# Shaping a nanobody to an HMA domain

A surface rich in charged and polar groups is a hard place to bind, because each group buried gives up water and needs a suitable partner in return. That is the problem on this bacterial HMA domain-containing protein, where the site spans a helix and neighbouring strands. The binder is a nanobody (VHH), with binding loops CDR1, CDR2 and CDR3. All structures and binding effects here are computed, not measured, and may be mistaken.

Target sequence: MKPFISLLTSLLLFAVSPGWAGAPQVVEIEVTGMTCPFCVYGTEKKLNKLQGVESADVSLKNKRARIFMKQGKSADLKAIRKAIVDAGFTPGEVIFQPDGSAK

Starting nanobody: DVQLVESGGGVVQPGGSLRLSCVASGYSIKDAQNGWYRQAPGKEREKVAHISTSGLTLYADSAKGRFTISRDESKNTVYLQMNSLRPEDTAAYYCRAINFERRRQYWGQGTLVTVSS

Numbering runs sequentially along each chain and follows no antibody scheme. Every edit is to the binder, and each variant is compared with the parent sequence, the best design up to that point. The starting nanobody has no reliable modelled pose.

## 1. p.Gln33Asn + p.Leu58Glu + p.Arg104Ala

As for p.Gln33Asn + p.Leu58Glu + p.Arg104Ala, the binder is predicted to end up binding far better. A definite pose appears. In CDR1, Asn33 hydrogen-bonds to target Ser55 and the backbone of Ala56. In CDR2, Glu58 hydrogen-bonds to target Asn48, while Ala104 in CDR3 only grazes target Phe68. No edit can be credited alone, and all three enter the parent sequence.

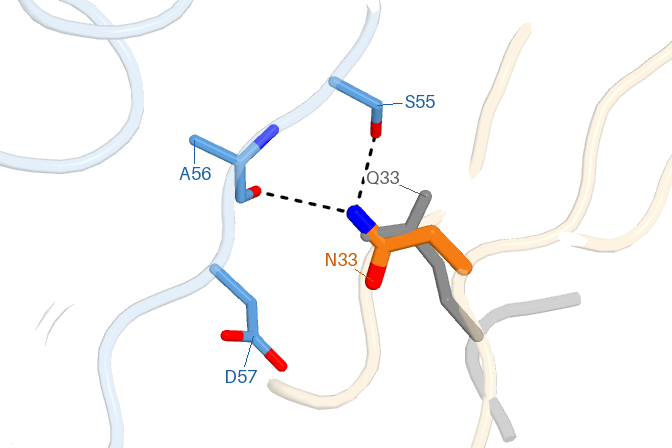
The p.Gln33Asn edit beside target Ser55, Ala56 and Asp57, with the old side chain gray, the new one orange and target residues blue. Only one of the repeated predictions is pictured each time, with dashes for its possible hydrogen bonds; the text goes by what most predictions agree on, which may be fewer bonds.

## 2. p.Arg103Val

In silico, the p.Arg103Val variant's affinity falls far below that of the parent sequence. Arg103 in CDR3 lies against target Val26 and Phe96 and forms a salt bridge with Glu28. With valine, no dependable pose remains, probably because this short, neutral residue supplies neither the reach nor the charge. Arginine stays.

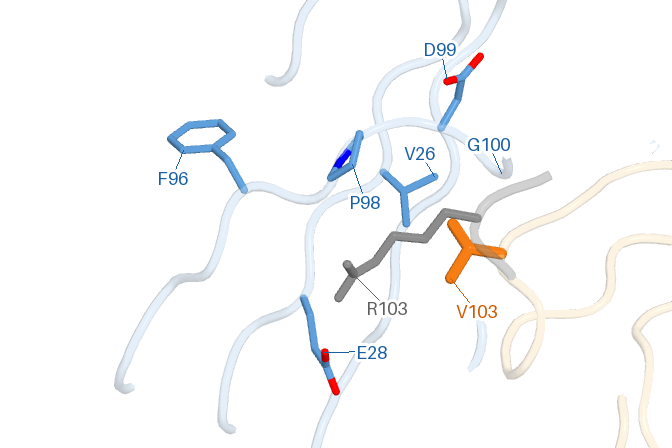
The p.Arg103Val edit with target Val26, Glu28 and Phe96.

## 3. p.Asn33Lys + p.Ser54Arg + p.Gln105Ile

The binder bearing p.Asn33Lys + p.Ser54Arg + p.Gln105Ile is expected to stick far worse than the parent sequence. The edits replace Asn33, which bonds to target Ser55 and Ala56; CDR2's Ser54, which hydrogen-bonds to target Glu44; and CDR3's Gln105, which rests on target Phe68. The pose becomes uncertain. Two long cations may not fit where small polar groups sit, but the cause is not isolated. The set is dropped.

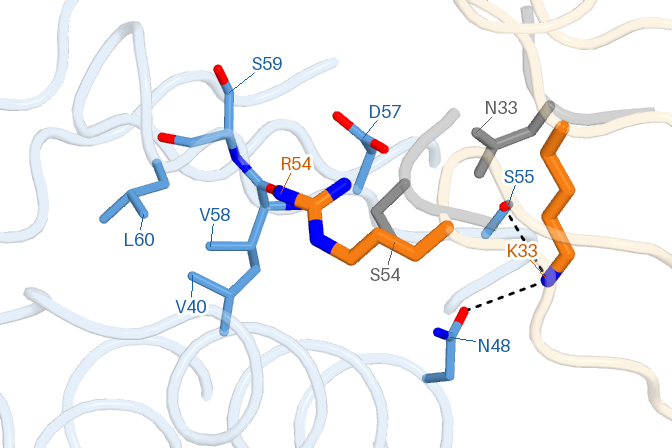
The p.Ser54Arg and p.Asn33Lys edits with target Val40, Asn48, Ser55 and Asp57.

## 4. p.Ser52Thr

Under p.Ser52Thr, the modelled interface becomes stronger. This CDR2 residue keeps its hydrogen bond to target Glu44 and now also packs against it, plausibly through threonine's extra methyl group.

Elsewhere, binder His50, Phe100 and Glu101 gain contacts with target Ser55, Val26 and Asn62, respectively. Binder Glu58 loses its bond to target Asn48, and Arg96 and Arg103 lose some packing, so the benefit may not be purely local. Thr52 is carried forward.

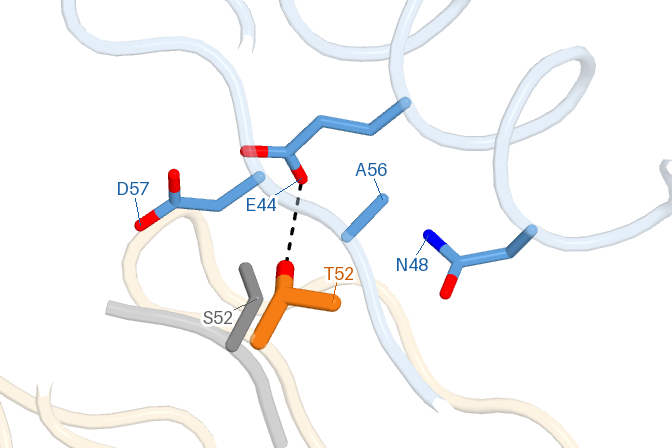
The p.Ser52Thr edit with target Glu44, Asn48, Ala56 and Asp57.

## 5. p.Thr53Arg

As for p.Thr53Arg, the binder ends up with worse predicted binding. Thr53 in CDR2 hydrogen-bonds to target Asp57. Arginine makes a salt bridge there instead, but also brings positive charge close to target Arg66. That repulsion may outweigh the new ion pair. Threonine is retained.

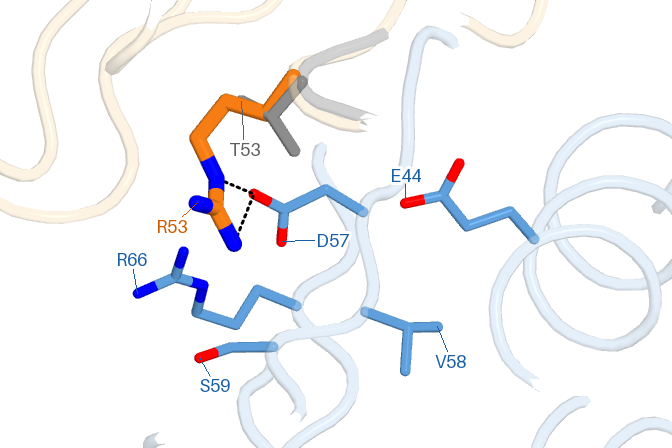
The p.Thr53Arg edit with target Glu44, Asp57 and Arg66.

## 6. p.Leu56Met

In silico, the p.Leu56Met variant's affinity is on par with that of the parent sequence. Leu56 in CDR2 lies along Glu44 and Lys45 of the target helix. Methionine also reaches Tyr41 and Asn48, but ordering its more flexible chain may cancel any gain. Leucine stays.

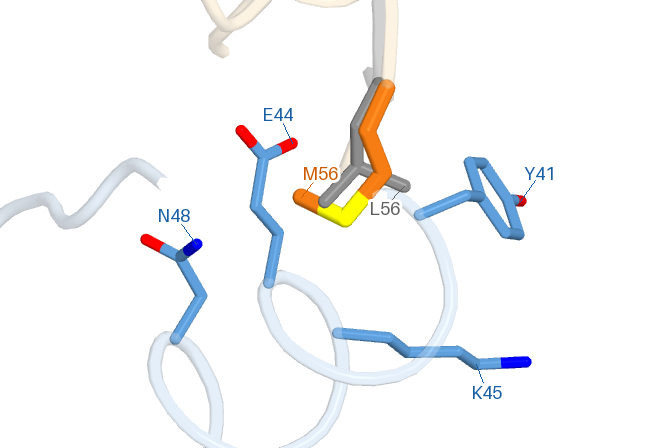
The p.Leu56Met edit with target Tyr41, Glu44, Lys45 and Asn48.

## 7. p.Ile29Val + p.Asn34His + p.Gln105Ser

The binder bearing p.Ile29Val + p.Asn34His + p.Gln105Ser is predicted to stick better than the parent sequence. CDR1 positions 29 and 34 make no lasting target contact before or after, and Ser105 rests on target Phe68 as glutamine does.

The contact changes lie elsewhere. Binder His50 hydrogen-bonds to target Ser55, Ile98 packs against that serine, and Arg103 regains target Val26, while Phe100 and Glu101 lose their contacts with target Val26 and Asn62. The loops may settle differently, though no single edit can be credited. All three are adopted.

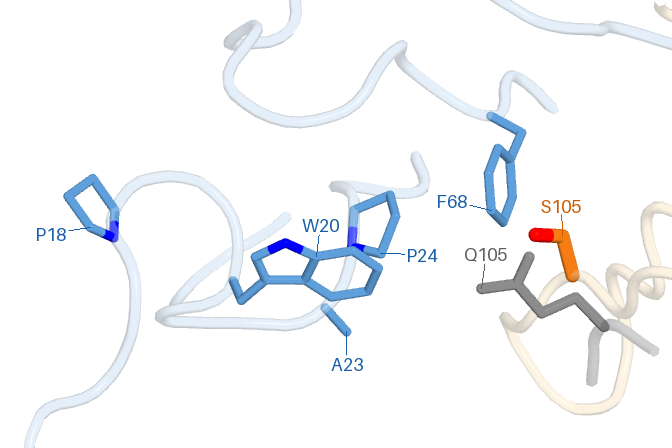
The p.Gln105Ser edit with target Trp20, Pro24 and Phe68.

## 8. p.Leu56Ile

Under p.Leu56Ile, the interface is expected to become weaker. In this parent sequence, Leu56 covers target Tyr41, Glu44 and Lys45; isoleucine misses Lys45. Binder Ser54 also stops packing on target Tyr41, and Glu101 loses a salt bridge to target Arg66. Since methionine is tolerated, branching next to the backbone may be the difficulty. The edit is discarded.

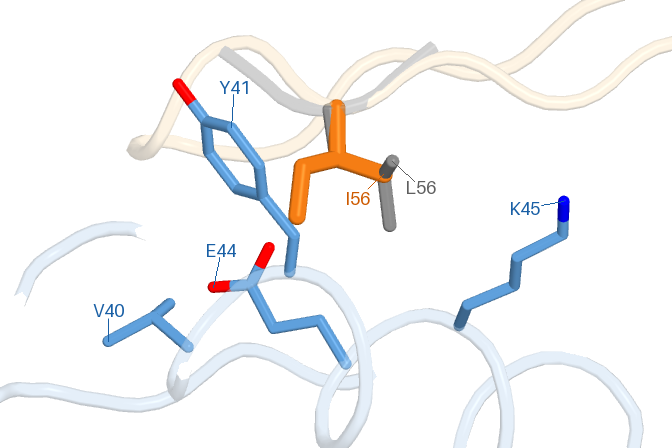
The p.Leu56Ile edit with target Val40, Tyr41, Glu44 and Lys45.

## 9. p.Asn33Ser

As for p.Asn33Ser, the binder is computed to end up binding worse. Serine keeps the hydrogen bond to target Ser55 but loses the one to the Ala56 backbone. Asparagine's longer amide, both donor and acceptor, seems better suited to making the pair. New packing by binder Ile98 on target Glu54 and Phe100 on target Ser55 does not compensate, so Asn33 remains.

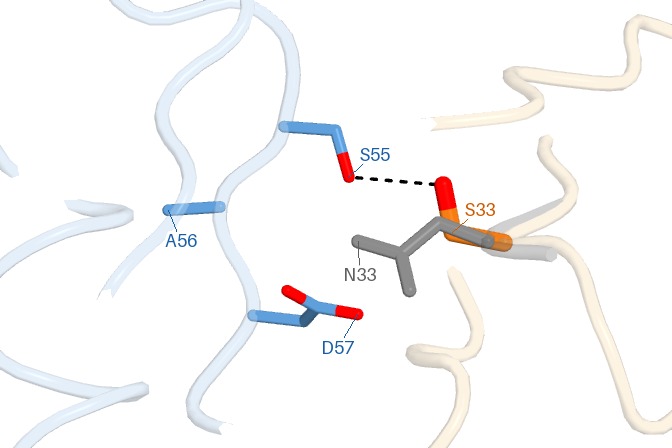
The p.Asn33Ser edit with target Ser55, Ala56 and Asp57.

## 10. p.Asn99Ile

In silico, the p.Asn99Ile variant's affinity roughly matches that of the parent sequence. Neither residue at this CDR3 position makes steady contact with the target, which probably explains why swapping polar for hydrophobic matters little. The edit is not taken up.

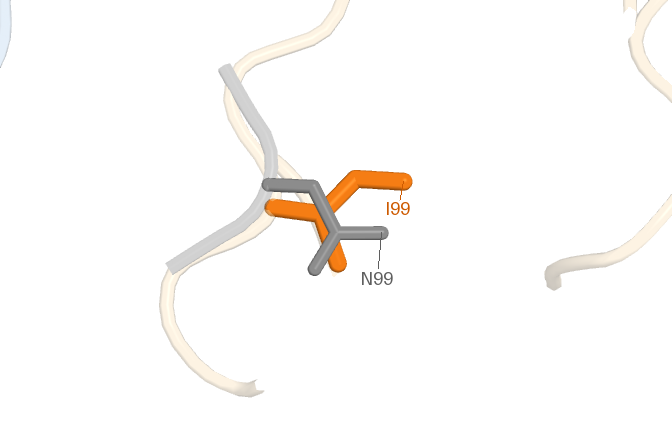
The p.Asn99Ile edit, with no target residue near enough to be drawn.

## 11. p.Asn33Gln + p.Arg96Tyr + p.Arg103Met

The binder bearing p.Asn33Gln + p.Arg96Tyr + p.Arg103Met is predicted to stick far worse than the parent sequence. No credible pose is found. The edits lengthen the amide that bonds to target Ser55 and Ala56 and remove two CDR3 salt bridges, from Arg96 to target Glu54 and from Arg103 to target Glu28. Any of these could contribute, and none is kept.

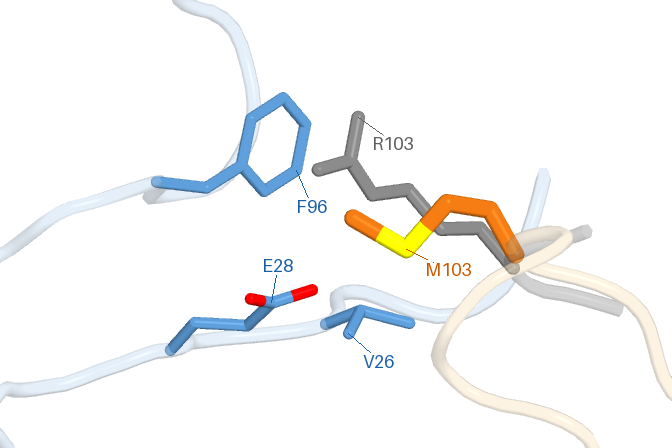
The p.Arg103Met edit with target Val26, Glu28 and Phe96, the variant laid onto the earlier design's pose.

## 12. p.Phe100Trp

Under p.Phe100Trp, the predicted interface becomes stronger. Phe100 in CDR3 lies across target Ala56, Asp57, Arg66, Ile67 and Phe68. Tryptophan keeps all of these, extends to Ser55 and hydrogen-bonds to Asp57. A broader ring with an NH donor appears to suit this partly polar patch, even though binder Glu101 loses its salt bridge to target Arg66. Trp100 joins the parent sequence.

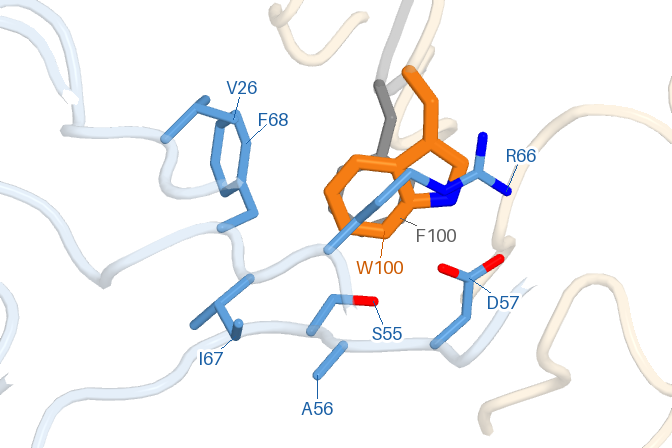
The p.Phe100Trp edit with target Ser55, Ala56, Asp57, Arg66, Ile67 and Phe68.

## 13. p.Ser54Tyr + p.Leu56Ile + p.Arg96Gln

As for p.Ser54Tyr + p.Leu56Ile + p.Arg96Gln, the binder ends up with far worse modelled binding. Ser54 hydrogen-bonds to target Glu44 and, through a backbone bond, to Tyr41; tyrosine instead lies against target Pro37, Val40 and Leu60. Position 56 shifts from target Glu44 and Lys45 to Val40 and Tyr41.

Gln96 makes only a neutral hydrogen bond in place of the salt bridge to target Glu54, and framework Lys47 loses its own bridge to that glutamate. New packing by binder Asn33 and Thr52 on target Asp57 seems a poor exchange. The set is rejected.

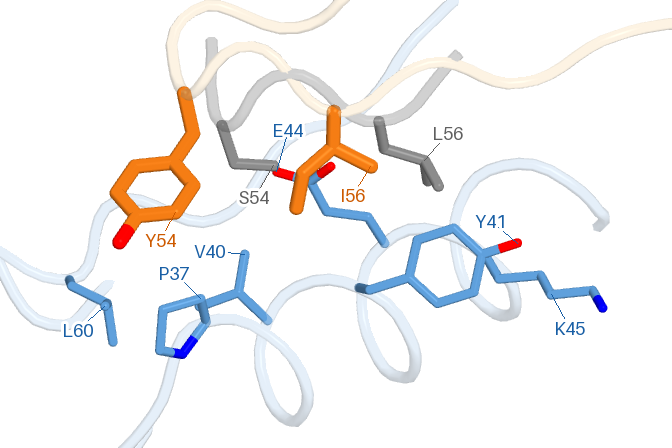
The p.Ser54Tyr and p.Leu56Ile edits with target Pro37, Val40, Tyr41, Glu44, Lys45 and Leu60.

## 14. p.Leu56Thr + p.Arg103Leu + p.Ala104Gly

In silico, the p.Leu56Thr + p.Arg103Leu + p.Ala104Gly variant's affinity declines relative to the parent sequence. Thr56 adds packing on target Tyr41 and a hydrogen bond to Glu44. Binder Thr57 and Glu58 engage target Lys45, but Ser54 lets go of target Tyr41. Gly104, like alanine, only brushes target Phe68.

Leu103 escapes arginine's proximity to target Arg64 but gives up the Glu28 salt bridge and firm packing on Val26 and Phe96. That loss is a likely cause, consistent with variant 2, although here a pose survives. The parent sequence is unchanged.

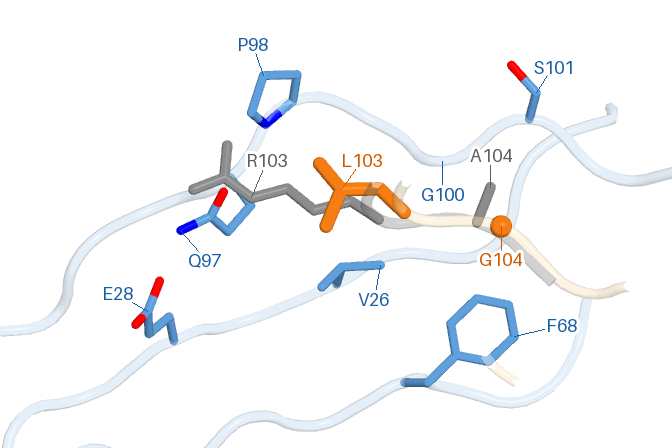
The p.Arg103Leu and p.Ala104Gly edits with target Val26, Glu28, Phe68 and Gln97.

## 15. p.Asn33Asp + p.Thr53Arg + p.Ser105Asp

The binder bearing p.Asn33Asp + p.Thr53Arg + p.Ser105Asp is expected to stick far worse than the parent sequence. The model yields no trustworthy pose. Aspartate lacks the donor group that Asn33 can offer target Ser55 and Ala56. Arg53, unfavourable alone, replaces the threonine on target Asp57, and Asp105 adds charge where serine meets target Phe68. Their shares cannot be separated, and all are dropped.

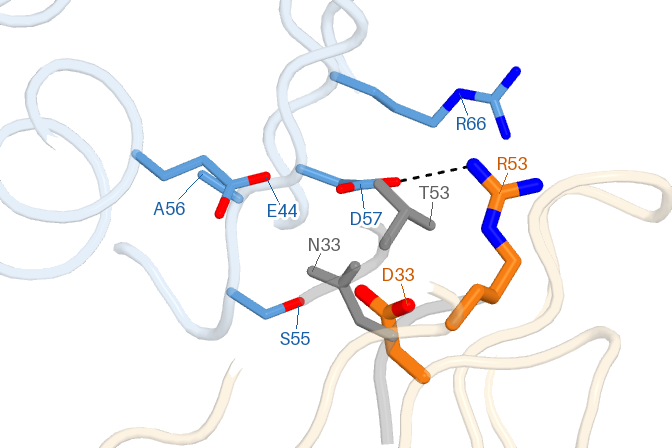
The p.Asn33Asp and p.Thr53Arg edits with target Glu44, Ser55, Ala56, Asp57 and Arg66.

## 16. p.Glu58Leu

Under p.Glu58Leu, the computed interface becomes neither stronger nor weaker. Glu58 only skims target Lys45 and Lys49. Leucine, the starting residue, packs on target Asn48, and framework Tyr37 gains packing on target Glu54. The glutamate therefore seems dispensable in this background, but with no gain from the edit it stays.

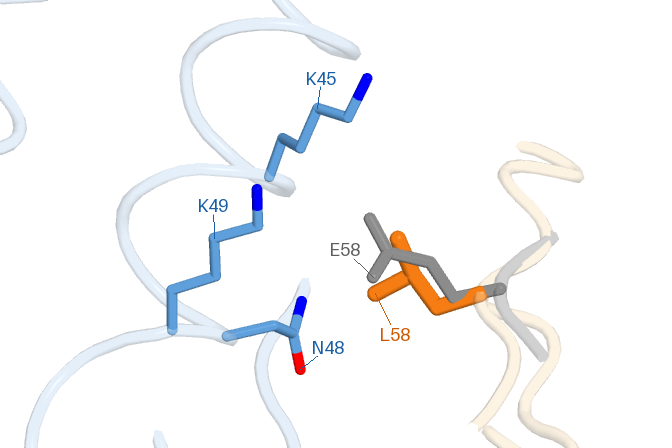
The p.Glu58Leu edit with target Lys45, Asn48 and Lys49.

## The resulting design

The best design is variant 12, which has a confident modelled interface and is predicted to bind far better than the start. It carries p.Ile29Val + p.Gln33Asn + p.Asn34His + p.Ser52Thr + p.Leu58Glu + p.Phe100Trp + p.Arg104Ala + p.Gln105Ser.

Final nanobody: DVQLVESGGGVVQPGGSLRLSCVASGYSVKDANHGWYRQAPGKEREKVAHITTSGLTEYADSAKGRFTISRDESKNTVYLQMNSLRPEDTAAYYCRAINWERRASYWGQGTLVTVSS

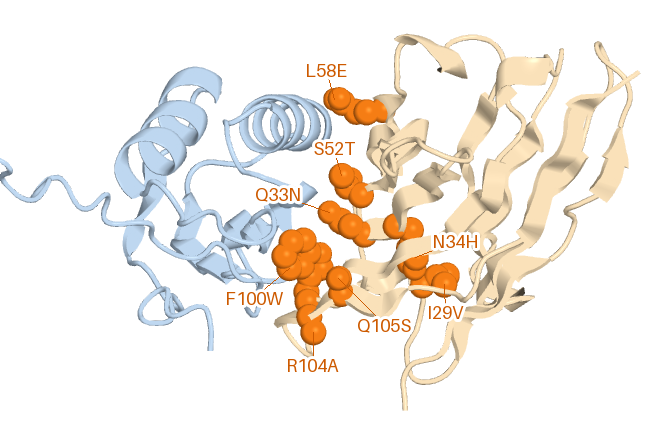
The whole final complex, with the target pale blue, the binder pale orange and side chains that differ from the start as orange spheres.

## What the predictions favor

On the target's strands, the predictions favor asparagine at binder position 33 for Ser55 and the Ala56 backbone, and a broad aromatic donor, Trp100, over Asp57 and Arg66 to Phe68. Binder His50, Ile98 and Ser105 fill in around target Ser55 and Phe68. Two target glutamates take positive partners: Glu28 pairs with binder Arg103, which also covers target Val26 and Phe96, and Glu54 pairs with binder Arg96 and Lys47, supported by Tyr37.

In CDR2, the predictions favor small hydroxyl residues, with Thr52 and Ser54 bonding to target Glu44 and Thr53 to target Asp57. Leucine or methionine suits binder position 56 against the helix, and positions 58 and 99 tolerate the swaps tried.

Single edits argue against valine at binder position 103, serine at 33, isoleucine at 56 and arginine at 53, where it approaches target Arg66. Bulky residues at 54 and loss of charge at 96 also look risky, though that evidence comes only from combined edits.